A lone tryptophan stands out among the arginines and aliphatic side chains of this largely helical site. It belongs to the target, a MarR family winged helix-turn-helix transcriptional regulator from Actinomycetes.

Target sequence: MVMILQARALEAKVEAGLRSIDLSLRRLGLMGHLQREPGISFSALARRAGIKVQSLHPIVDAMIADGYANAEGGVGQGRAAIIRLTDRGVEALDRANALIAEFDSSEFANEERAELGVALRRIGEVWLQERLAGTKSADT

Starting minibinder, 94 residues: SDSDSEEEEEEAAQELFREMRRRAEENGGSERGQRAVDRFQDLFHVFFNNPRSFESVFLEAMLGVLLEFAIQVPGFGLLDILRFFLDIFDFLFN

Co-folded model of the target and the binder:
Amino acid sequence: MVMILQARALEAKVEAGLRSIDLSLRRLGLMGHLQREPGISFSALARRAGIKVQSLHPIVDAMIADGYANAEGGVGQGRAAIIRLTDRGVEALDRANALIAEFDSSEFANEERAELGVALRRIGEVWLQERLAGTKSADT
Amino acid sequence: SDSDSEEEEEEAAQELFREMRRRAEENGGSERGQRAVDRFQDLFHVFFNNPRSFESVFLEAMLGVLLEFAIQVPGFGLLDILRFFLDIFDFLFN
Repeated sequence: MVMILQARALEAKVEAGLRSIDLSLRRLGLMGHLQREPGISFSALARRAGIKVQSLHPIVDAMIADGYANAEGGVGQGRAAIIRLTDRGVEALDRANALIAEFDSSEFANEERAELGVALRRIGEVWLQERLAGTKSADT
Repeated sequence: SDSDSEEEEEEAAQELFREMRRRAEENGGSERGQRAVDRFQDLFHVFFNNPRSFESVFLEAMLGVLLEFAIQVPGFGLLDILRFFLDIFDFLFN
């Protein structure tokens, strides 16, 4: 079985679950930025998310229309808009995180898949330790 | 203290995503490659901003996107996949 097909199926299941509560991975990531920086400007949000302003506009407009975010100072006007989560937005973020946690628990109850996650983490940790050790032994 | 450097780590991740997009563009402007980078970014921002215990889901999905990217973008090989995966791991877990 191709590992790519398994990863795509996992990603699709996460997206389907988020869609059932009117969210997506894109929205969830943006809402995370809004939670970390309440009152972030529109241009700063685009910069933090690494997407173009013209791509961010319809996404933020949709989040505002759905009641997840508010804007002060006029979104897309000649002034920088201030974006923040509403109470509904905070609740949706919490539900999304709970849904992902439940999904992770059920999908990785399978021992083979759980072992893959552990293996990937272990490889990353070993590699990080080697970089740190190499830095220390490179005395100049 | 070290948590104040999260902006630097997020900016480093943005540079990684720009490198991936540059490689996709150099290989004939692969739209599937560009969309793979979009998916990679979305996964990164979800995990980075919501530090929850879904590491297995995140790690598998990100590895899968990198593998798919390597198929779509000639010249992006196994060493690149390993390097990019481990760099993201470093950004997220230190």

All structures and outcomes described here are computed predictions, and none comes from an experiment. Each variant is compared with the parent sequence, meaning the best design so far. Edited positions always belong to the binder.

## Variant 1

Checked in silico, p.Val46Asp/p.Phe89Gln looks like a large downgrade. In the parent sequence, Val46 rests on target Leu25 and Leu28, and Phe89 lies along target Arg121, Gly124 and Glu125. The variant cannot be placed reliably. Making two nonpolar contacts polar is a plausible cause, though their shares cannot be separated.

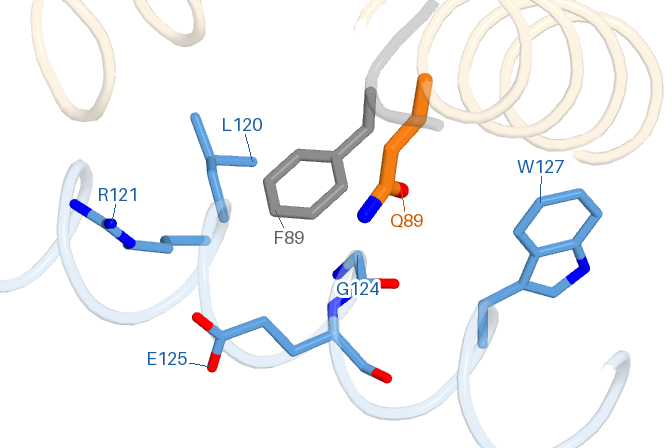
The p.Phe89Gln edit overlaid on the parent pose, with the old side chain gray, the new one orange, and target residues including Arg121, Gly124 and Glu125 blue. Each close-up shows one of several predicted models, with close polar atoms joined by dashes; the text goes by what most predictions agree on, which may be fewer bonds.

## Variant 2

In a word, the prediction for p.Leu67Arg/p.Phe89Tyr is worse, and by a wide margin. No dependable binding geometry emerges. Arginine brings charge where Leu67 meets target Ile4, and tyrosine adds a hydroxyl to the ring lying against target Gly124. Either may be hard to bury.

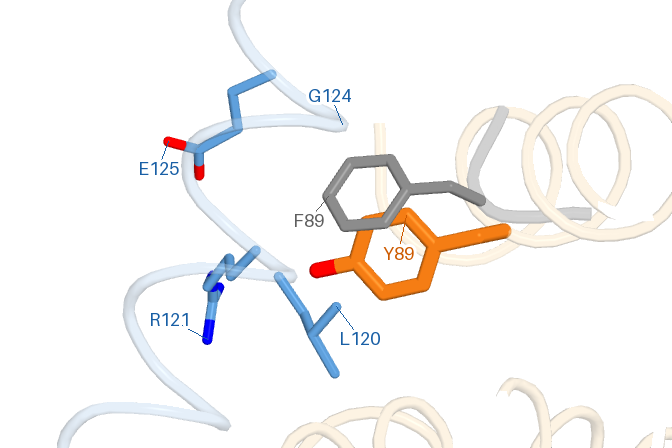
The p.Phe89Tyr edit overlaid on the parent pose, beside target Arg121, Gly124 and Glu125.

## Variant 3

For p.Ile71Tyr/p.Leu86His, predicted affinity stays about level. Position 71 trades target Ile4 for Met1, while His86 leans on target Trp127 as leucine does. Both positions appear to have room for a ring, but the edits are not kept.

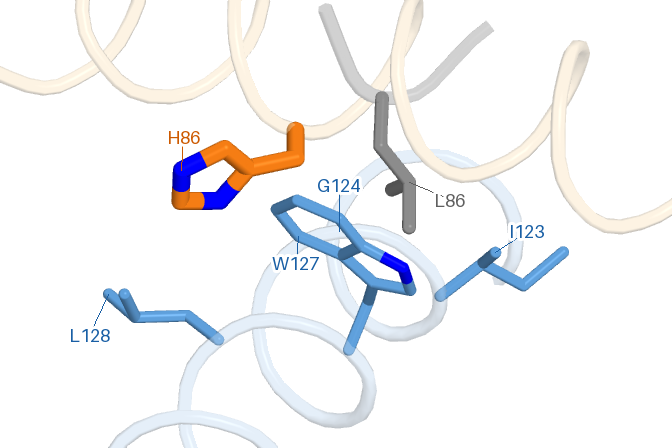
The p.Leu86His edit beside target Gly124 and Trp127.

## Variant 4

If we introduce p.Val57Ile/p.Ala61Ile, we see tighter predicted binding. Ile57 retains valine's contacts with target Leu10, Phe103, Asp104 and Phe108, and also reaches Val14. Where Ala61 only grazes target Ala7, Ile61 settles against Leu10 and Glu11. The larger side chains probably fill spare space between helices, and both are carried forward.

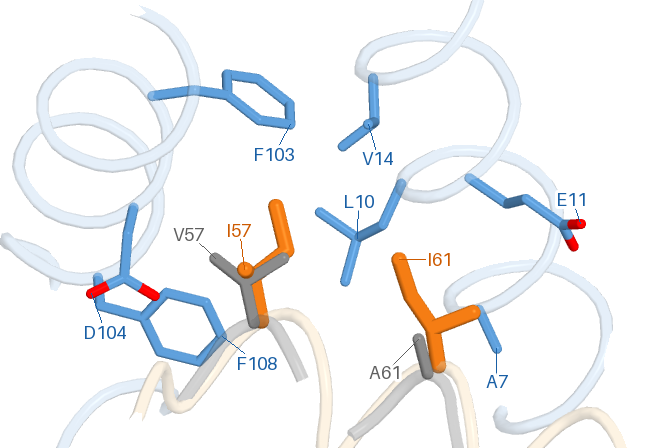
The p.Val57Ile/p.Ala61Ile edits among target Leu10, Glu11, Val14 and Phe103.

## Variant 5

On computation, p.Gln41Asn/p.Leu43Lys/p.Asp87Ala looks like a downgrade. Asn41 preserves the hydrogen bonds to the target backbone at Ala49 and Gly50, and position 87, previously free, just brushes target Trp127. Lys43 stays on target Leu25 and adds a salt bridge to Glu11, which may not repay the cost of stripping water from its charge.

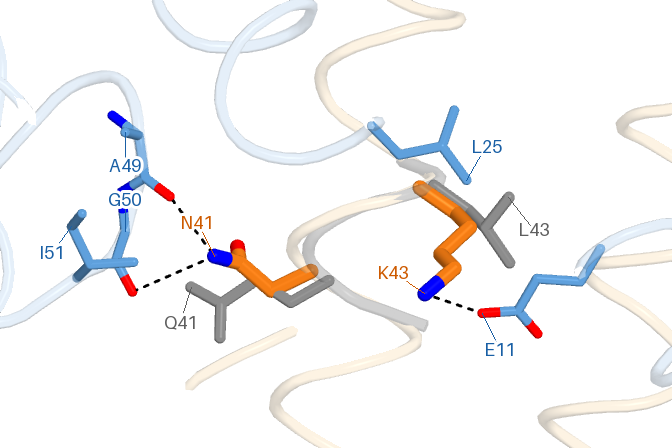
The p.Gln41Asn/p.Leu43Lys edits with target Glu11, Leu25, Ala49 and Gly50.

## Variant 6

The one-word forecast for p.Phe54Glu/p.Glu68Asp is worse. Phe54 has no stable partner in the parent sequence, whereas Glu54 pairs with target Arg121. Asp68 keeps the salt bridge to target Arg8, but binder Ile57 loses target Val14. The added ion pair may come at the expense of nearby packing.

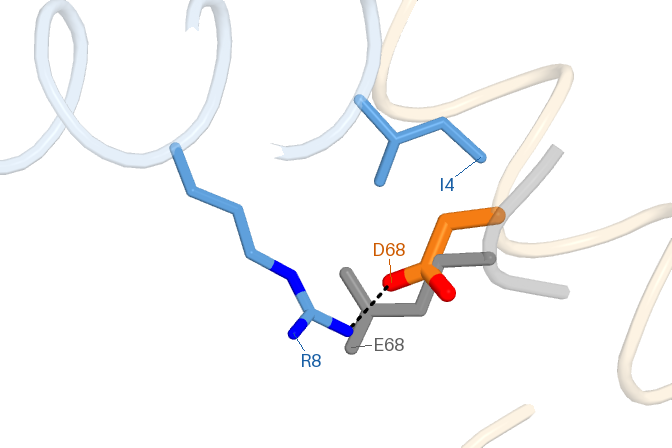
The p.Glu68Asp edit beside target Ile4 and Arg8.

## Variant 7

With p.Leu59Trp/p.Leu86Phe, computed affinity holds roughly level. Trp59 extends from target Leu120 to Arg121 and Gly124, and Phe86 touches target Gly124 as well as Trp127. Binder Glu60, Phe85 and Phe89 each give up a contact, so the extra bulk seems only to redistribute packing. The parent sequence stands.

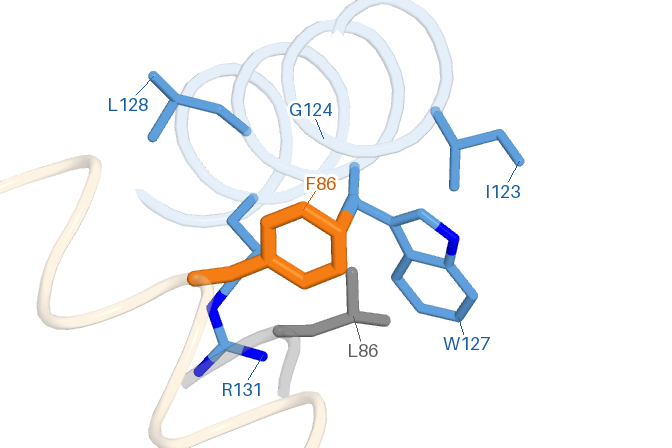
The p.Leu86Phe edit beside target Gly124 and Trp127.

## Variant 8

Introducing p.Gln14Met/p.Phe85Met leaves modelled binding about steady. Met14 lies more fully on target Ala49 and Gly50 than glutamine does, but position 85 lets go of target Leu120, and binder Asp90 loses its salt bridge to target Arg131. Gains and losses may cancel, and neither edit is retained.

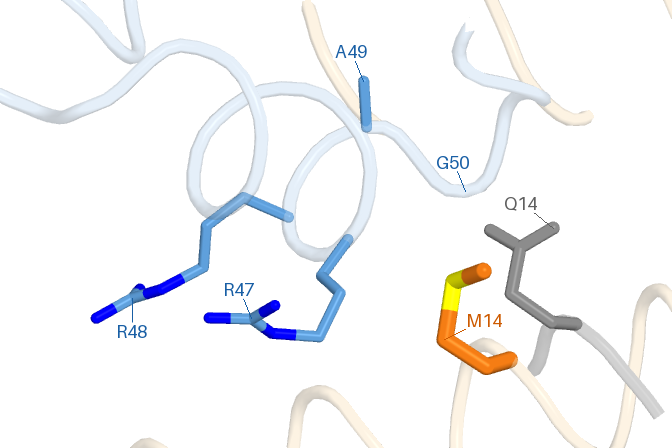
The p.Gln14Met edit near target Arg48, Ala49 and Gly50.

## Variant 9

Tested in silico, p.Phe54Pro/p.Glu55Ser looks like a severe downgrade. The complex has no trustworthy arrangement, although neither original loop residue engages the target firmly. Lost contacts therefore explain little. Proline restricts the backbone and might distort the approach to the binder's third helix.

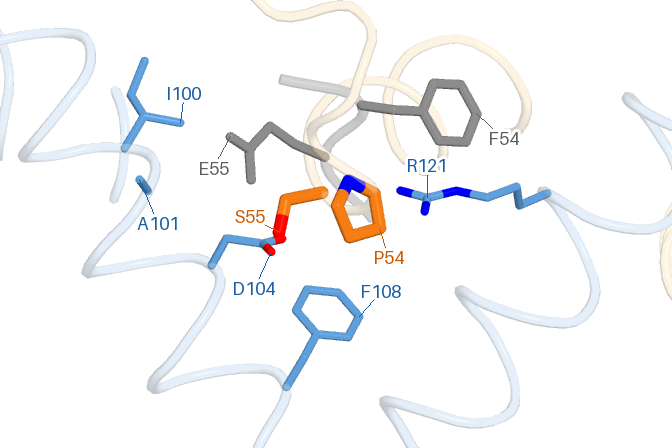
The p.Phe54Pro/p.Glu55Ser edits overlaid on the parent pose, near target Ile100, Asp104 and Arg121.

## Variant 10

Summed up briefly, p.Arg39Tyr/p.Leu86Arg is predicted to be far worse. In the parent sequence, Arg39 forms a salt bridge with target Glu11 despite the nearby positive Arg8, and Leu86 touches target Trp127. The variant's placement is uncertain. Removing that bridge, or adding positive charge near target Arg131, could be responsible.

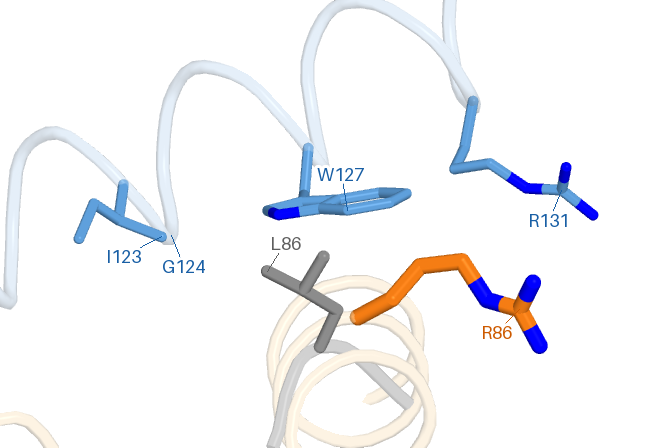
The p.Leu86Arg edit near target Trp127 and Arg131.

## Variant 11

For p.Leu43Arg/p.Asp90Gln, expected affinity falls. Arg43 keeps target Leu25 and gains an ion pair with Glu11, while Gln90 forfeits one with target Arg131. Binder Gln41 and Asp42 also lose contacts with target Gly50 and Arg26. Together with the lysine variant, this suggests that position 43 prefers a nonpolar residue, though neither variant isolates it.

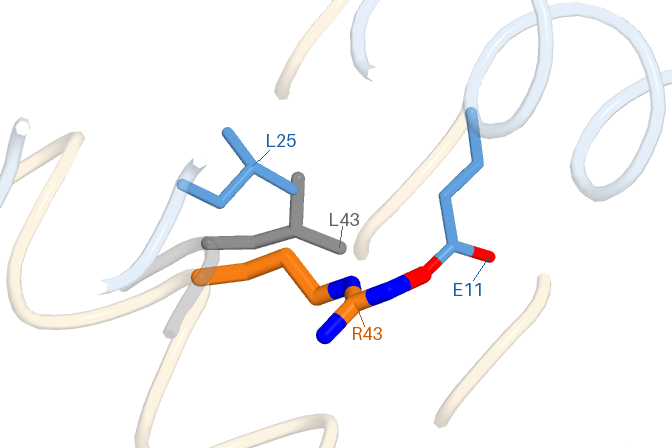
The p.Leu43Arg edit beside target Glu11 and Leu25.

## Variant 12

If we make p.Glu10Arg/p.Arg39Gly/p.Leu59Val, we see much looser predicted binding. Position 10 exchanges a salt bridge with target Arg48 for one with Glu37, but now holds a positive charge near target Arg36 and Arg48. Gly39 abandons target Glu11, while Val59 still meets target Leu120. Repulsion, the lost bridge at 39 and glycine's poor helix propensity may all contribute.

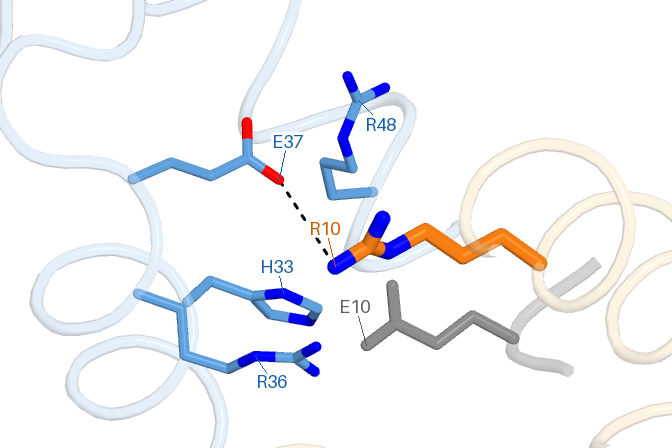
The p.Glu10Arg edit among target Arg36, Glu37 and Arg48.

## Variant 13

Assessed by computation, p.Gln41His/p.Phe54Asp looks like a step down. His41 touches target Gly50 but lacks glutamine's hydrogen bonds to the backbone there and at Ala49. Asp54, replacing an unengaged ring, skims target Asp104, and binder Ile57 slips off target Val14. Missing hydrogen bonds and neighbouring acids are both possible penalties.

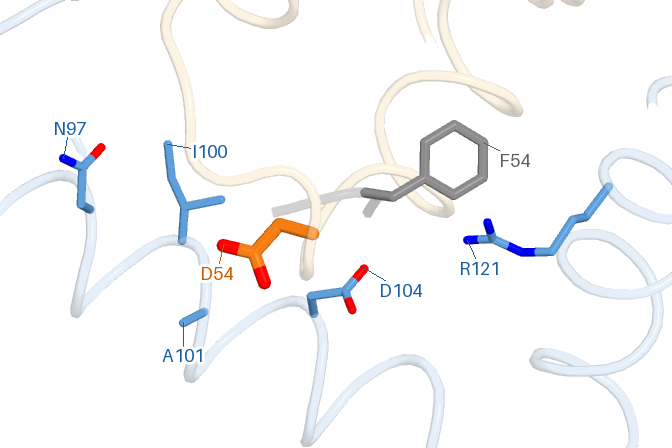
The p.Phe54Asp edit near target Ile100, Asp104 and Arg121.

## Variant 14

One word covers the prediction for p.Gln14Asn/p.Ser56Pro/p.Leu86Glu: better. Ser56 touches only target Phe108, whereas Pro56 also nestles against Asp104, Leu120 and Arg121. Proline often suits a helix start, and its ring offers nonpolar surface. Asn14 turns glancing contact into hydrogen bonds with the target backbone at Arg47 and Arg48. These gains apparently outweigh the losses, which include position 86 leaving target Trp127 and binder Ile57 leaving target Val14 and Phe108. All three edits enter the parent sequence.

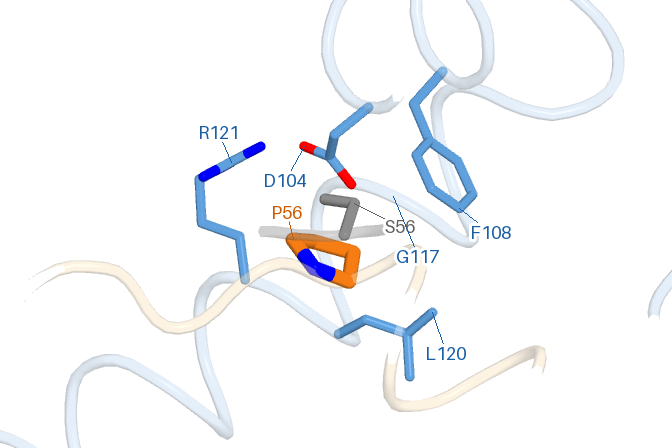
The p.Ser56Pro edit among target Asp104, Phe108, Leu120 and Arg121.

## Variant 15

For p.Ile57Ser/p.Glu68Leu, modelled affinity falls steeply. Ser57 adds a hydrogen bond to target Asp104 but surrenders the packing against Leu10 and Phe103. Leu68 loses the salt bridge to target Arg8 and scarcely reaches Ile4, and the binder shifts. A small hydroxyl seems a poor substitute for hydrophobic bulk, though the broken bridge may matter too.

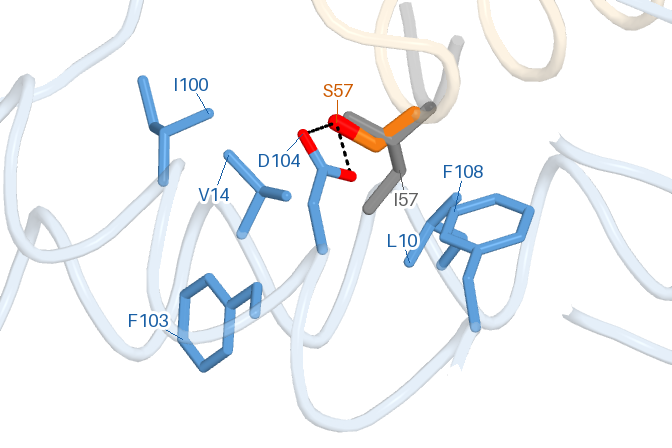
The p.Ile57Ser edit among target Leu10, Phe103 and Asp104.

## Variant 16

Introducing p.Glu10Ile/p.His45Asn gives tighter computed binding. Asn45 keeps histidine's hydrogen bonds to target His33 and the Ala49 backbone, and now fits against Gly29 and His33, perhaps because the amide is more compact. Ile10 still lies on target Arg48 without a salt bridge, while binder Glu6 and Glu7 take over the charge pairing. Both edits are kept.

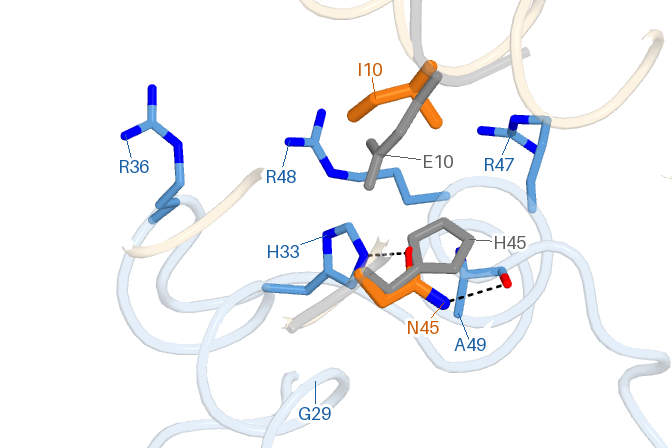
The p.Glu10Ile/p.His45Asn edits with target Gly29, His33, Arg48 and Ala49.

## Variant 17

Checked in silico, p.Glu55Ser/p.Phe85Leu looks like a wash. Ser55 makes a hydrogen bond to target Asp104 that glutamate lacks, and position 85 has no lasting partner before or after. The binder shifts and its Ile57 loses target Phe103, possibly offsetting the gain. The parent sequence is unchanged.

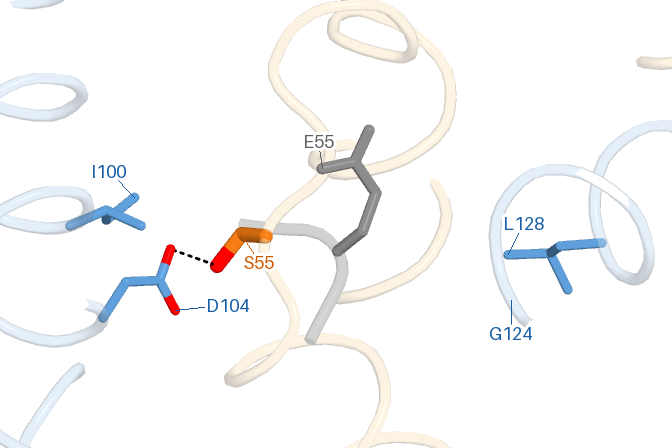
The p.Glu55Ser edit near target Ile100 and Asp104.

## Variant 18

In a word, p.Phe17Tyr/p.Glu55Ser is predicted to be better. Two unengaged positions find partners: Tyr17 rests on target Gly50, and Ser55 again bonds to target Asp104. Binder Glu9 and Phe44 also pick up target Trp127. The contrast with the previous variant suggests that the serine's companion edit matters, though tyrosine is never tested alone. Both edits are carried forward.

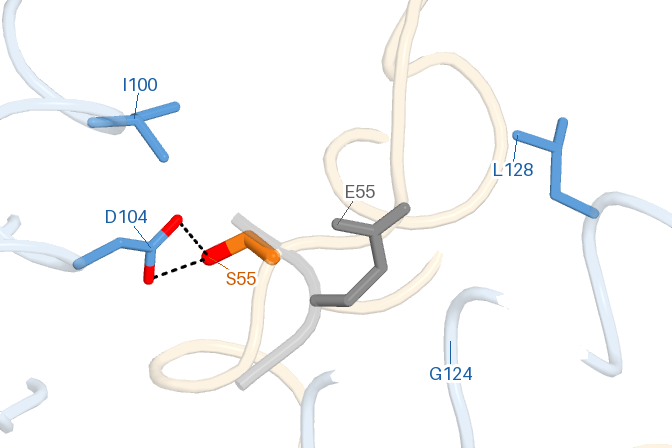
The p.Glu55Ser edit with target Ile100, Asp104, Gly124 and Leu128.

## Variant 19

For p.Arg39Ile/p.Phe44Gly/p.Ile71Pro, predicted affinity falls. Ile39 touches target Glu11 but cannot pair with its charge, Gly44 loses target Trp127, and Pro71 drops a faint contact with target Ile4. Glycine and proline may also unsettle their helices. These edits are discarded.

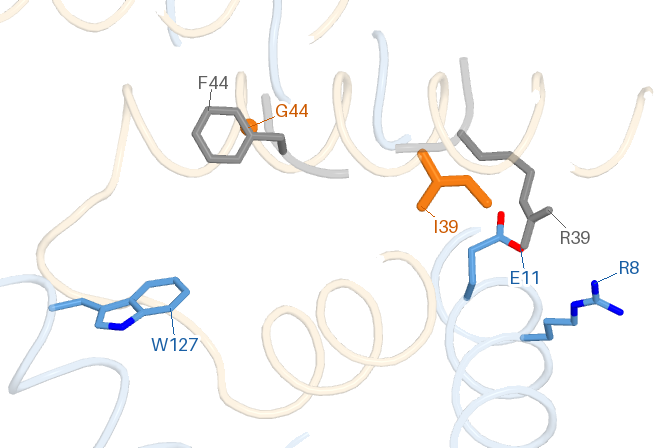
The p.Arg39Ile/p.Phe44Gly edits with target Arg8, Glu11 and Trp127.

## What the target wants

The best design is variant 18, predicted to be far better than the start. It carries p.Glu10Ile/p.Gln14Asn/p.Phe17Tyr/p.His45Asn/p.Glu55Ser/p.Ser56Pro/p.Val57Ile/p.Ala61Ile/p.Leu86Glu.

Final sequence: SDSDSEEEEIEAANELYREMRRRAEENGGSERGQRAVDRFQDLFNVFFNNPRSFSPIFLEIMLGVLLEFAIQVPGFGLLDILRFFEDIFDFLFN

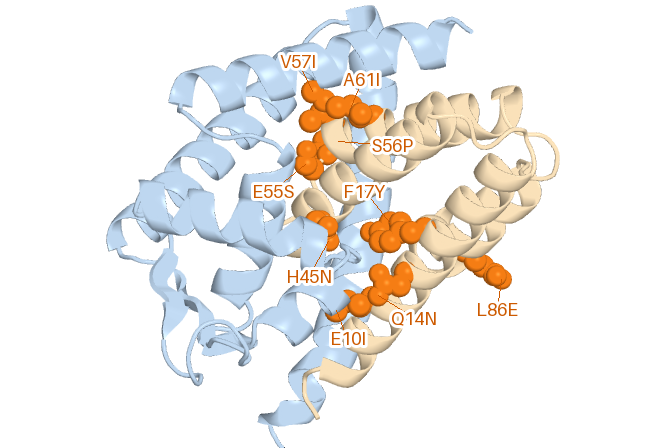
The final complex, with the target pale blue, the binder pale orange and side chains that differ from the start as orange spheres.

The predictions favor a nonpolar face on the binder's third helix: proline at 56 against target Phe108 and Leu120, and isoleucines at 57 and 61 against target Leu10. They also favor aliphatic residues at 43 and 46 over target Leu25. In the final model, binder Phe44, Phe47 and Phe54 gather around target Trp127, and binder Phe89 meets target Ile123.

Around this core, the favored polar groups are amides at binder positions 14, 41 and 45, bonding to the target backbone between Arg47 and Gly50, and serine at 55 for target Asp104. Every improvement retains binder Arg39 and Glu68, which pair with target Glu11 and Arg8.

The predictions discourage positive charge at binder positions 10 and 43, acids or proline at 54, and polar replacements at 46, 57, 67 and 89. Position 86 accepts varied side chains, with arginine the possible exception. Because the edits come in groups, each preference is an inference, but across them a new salt bridge is no assurance of tighter predicted binding.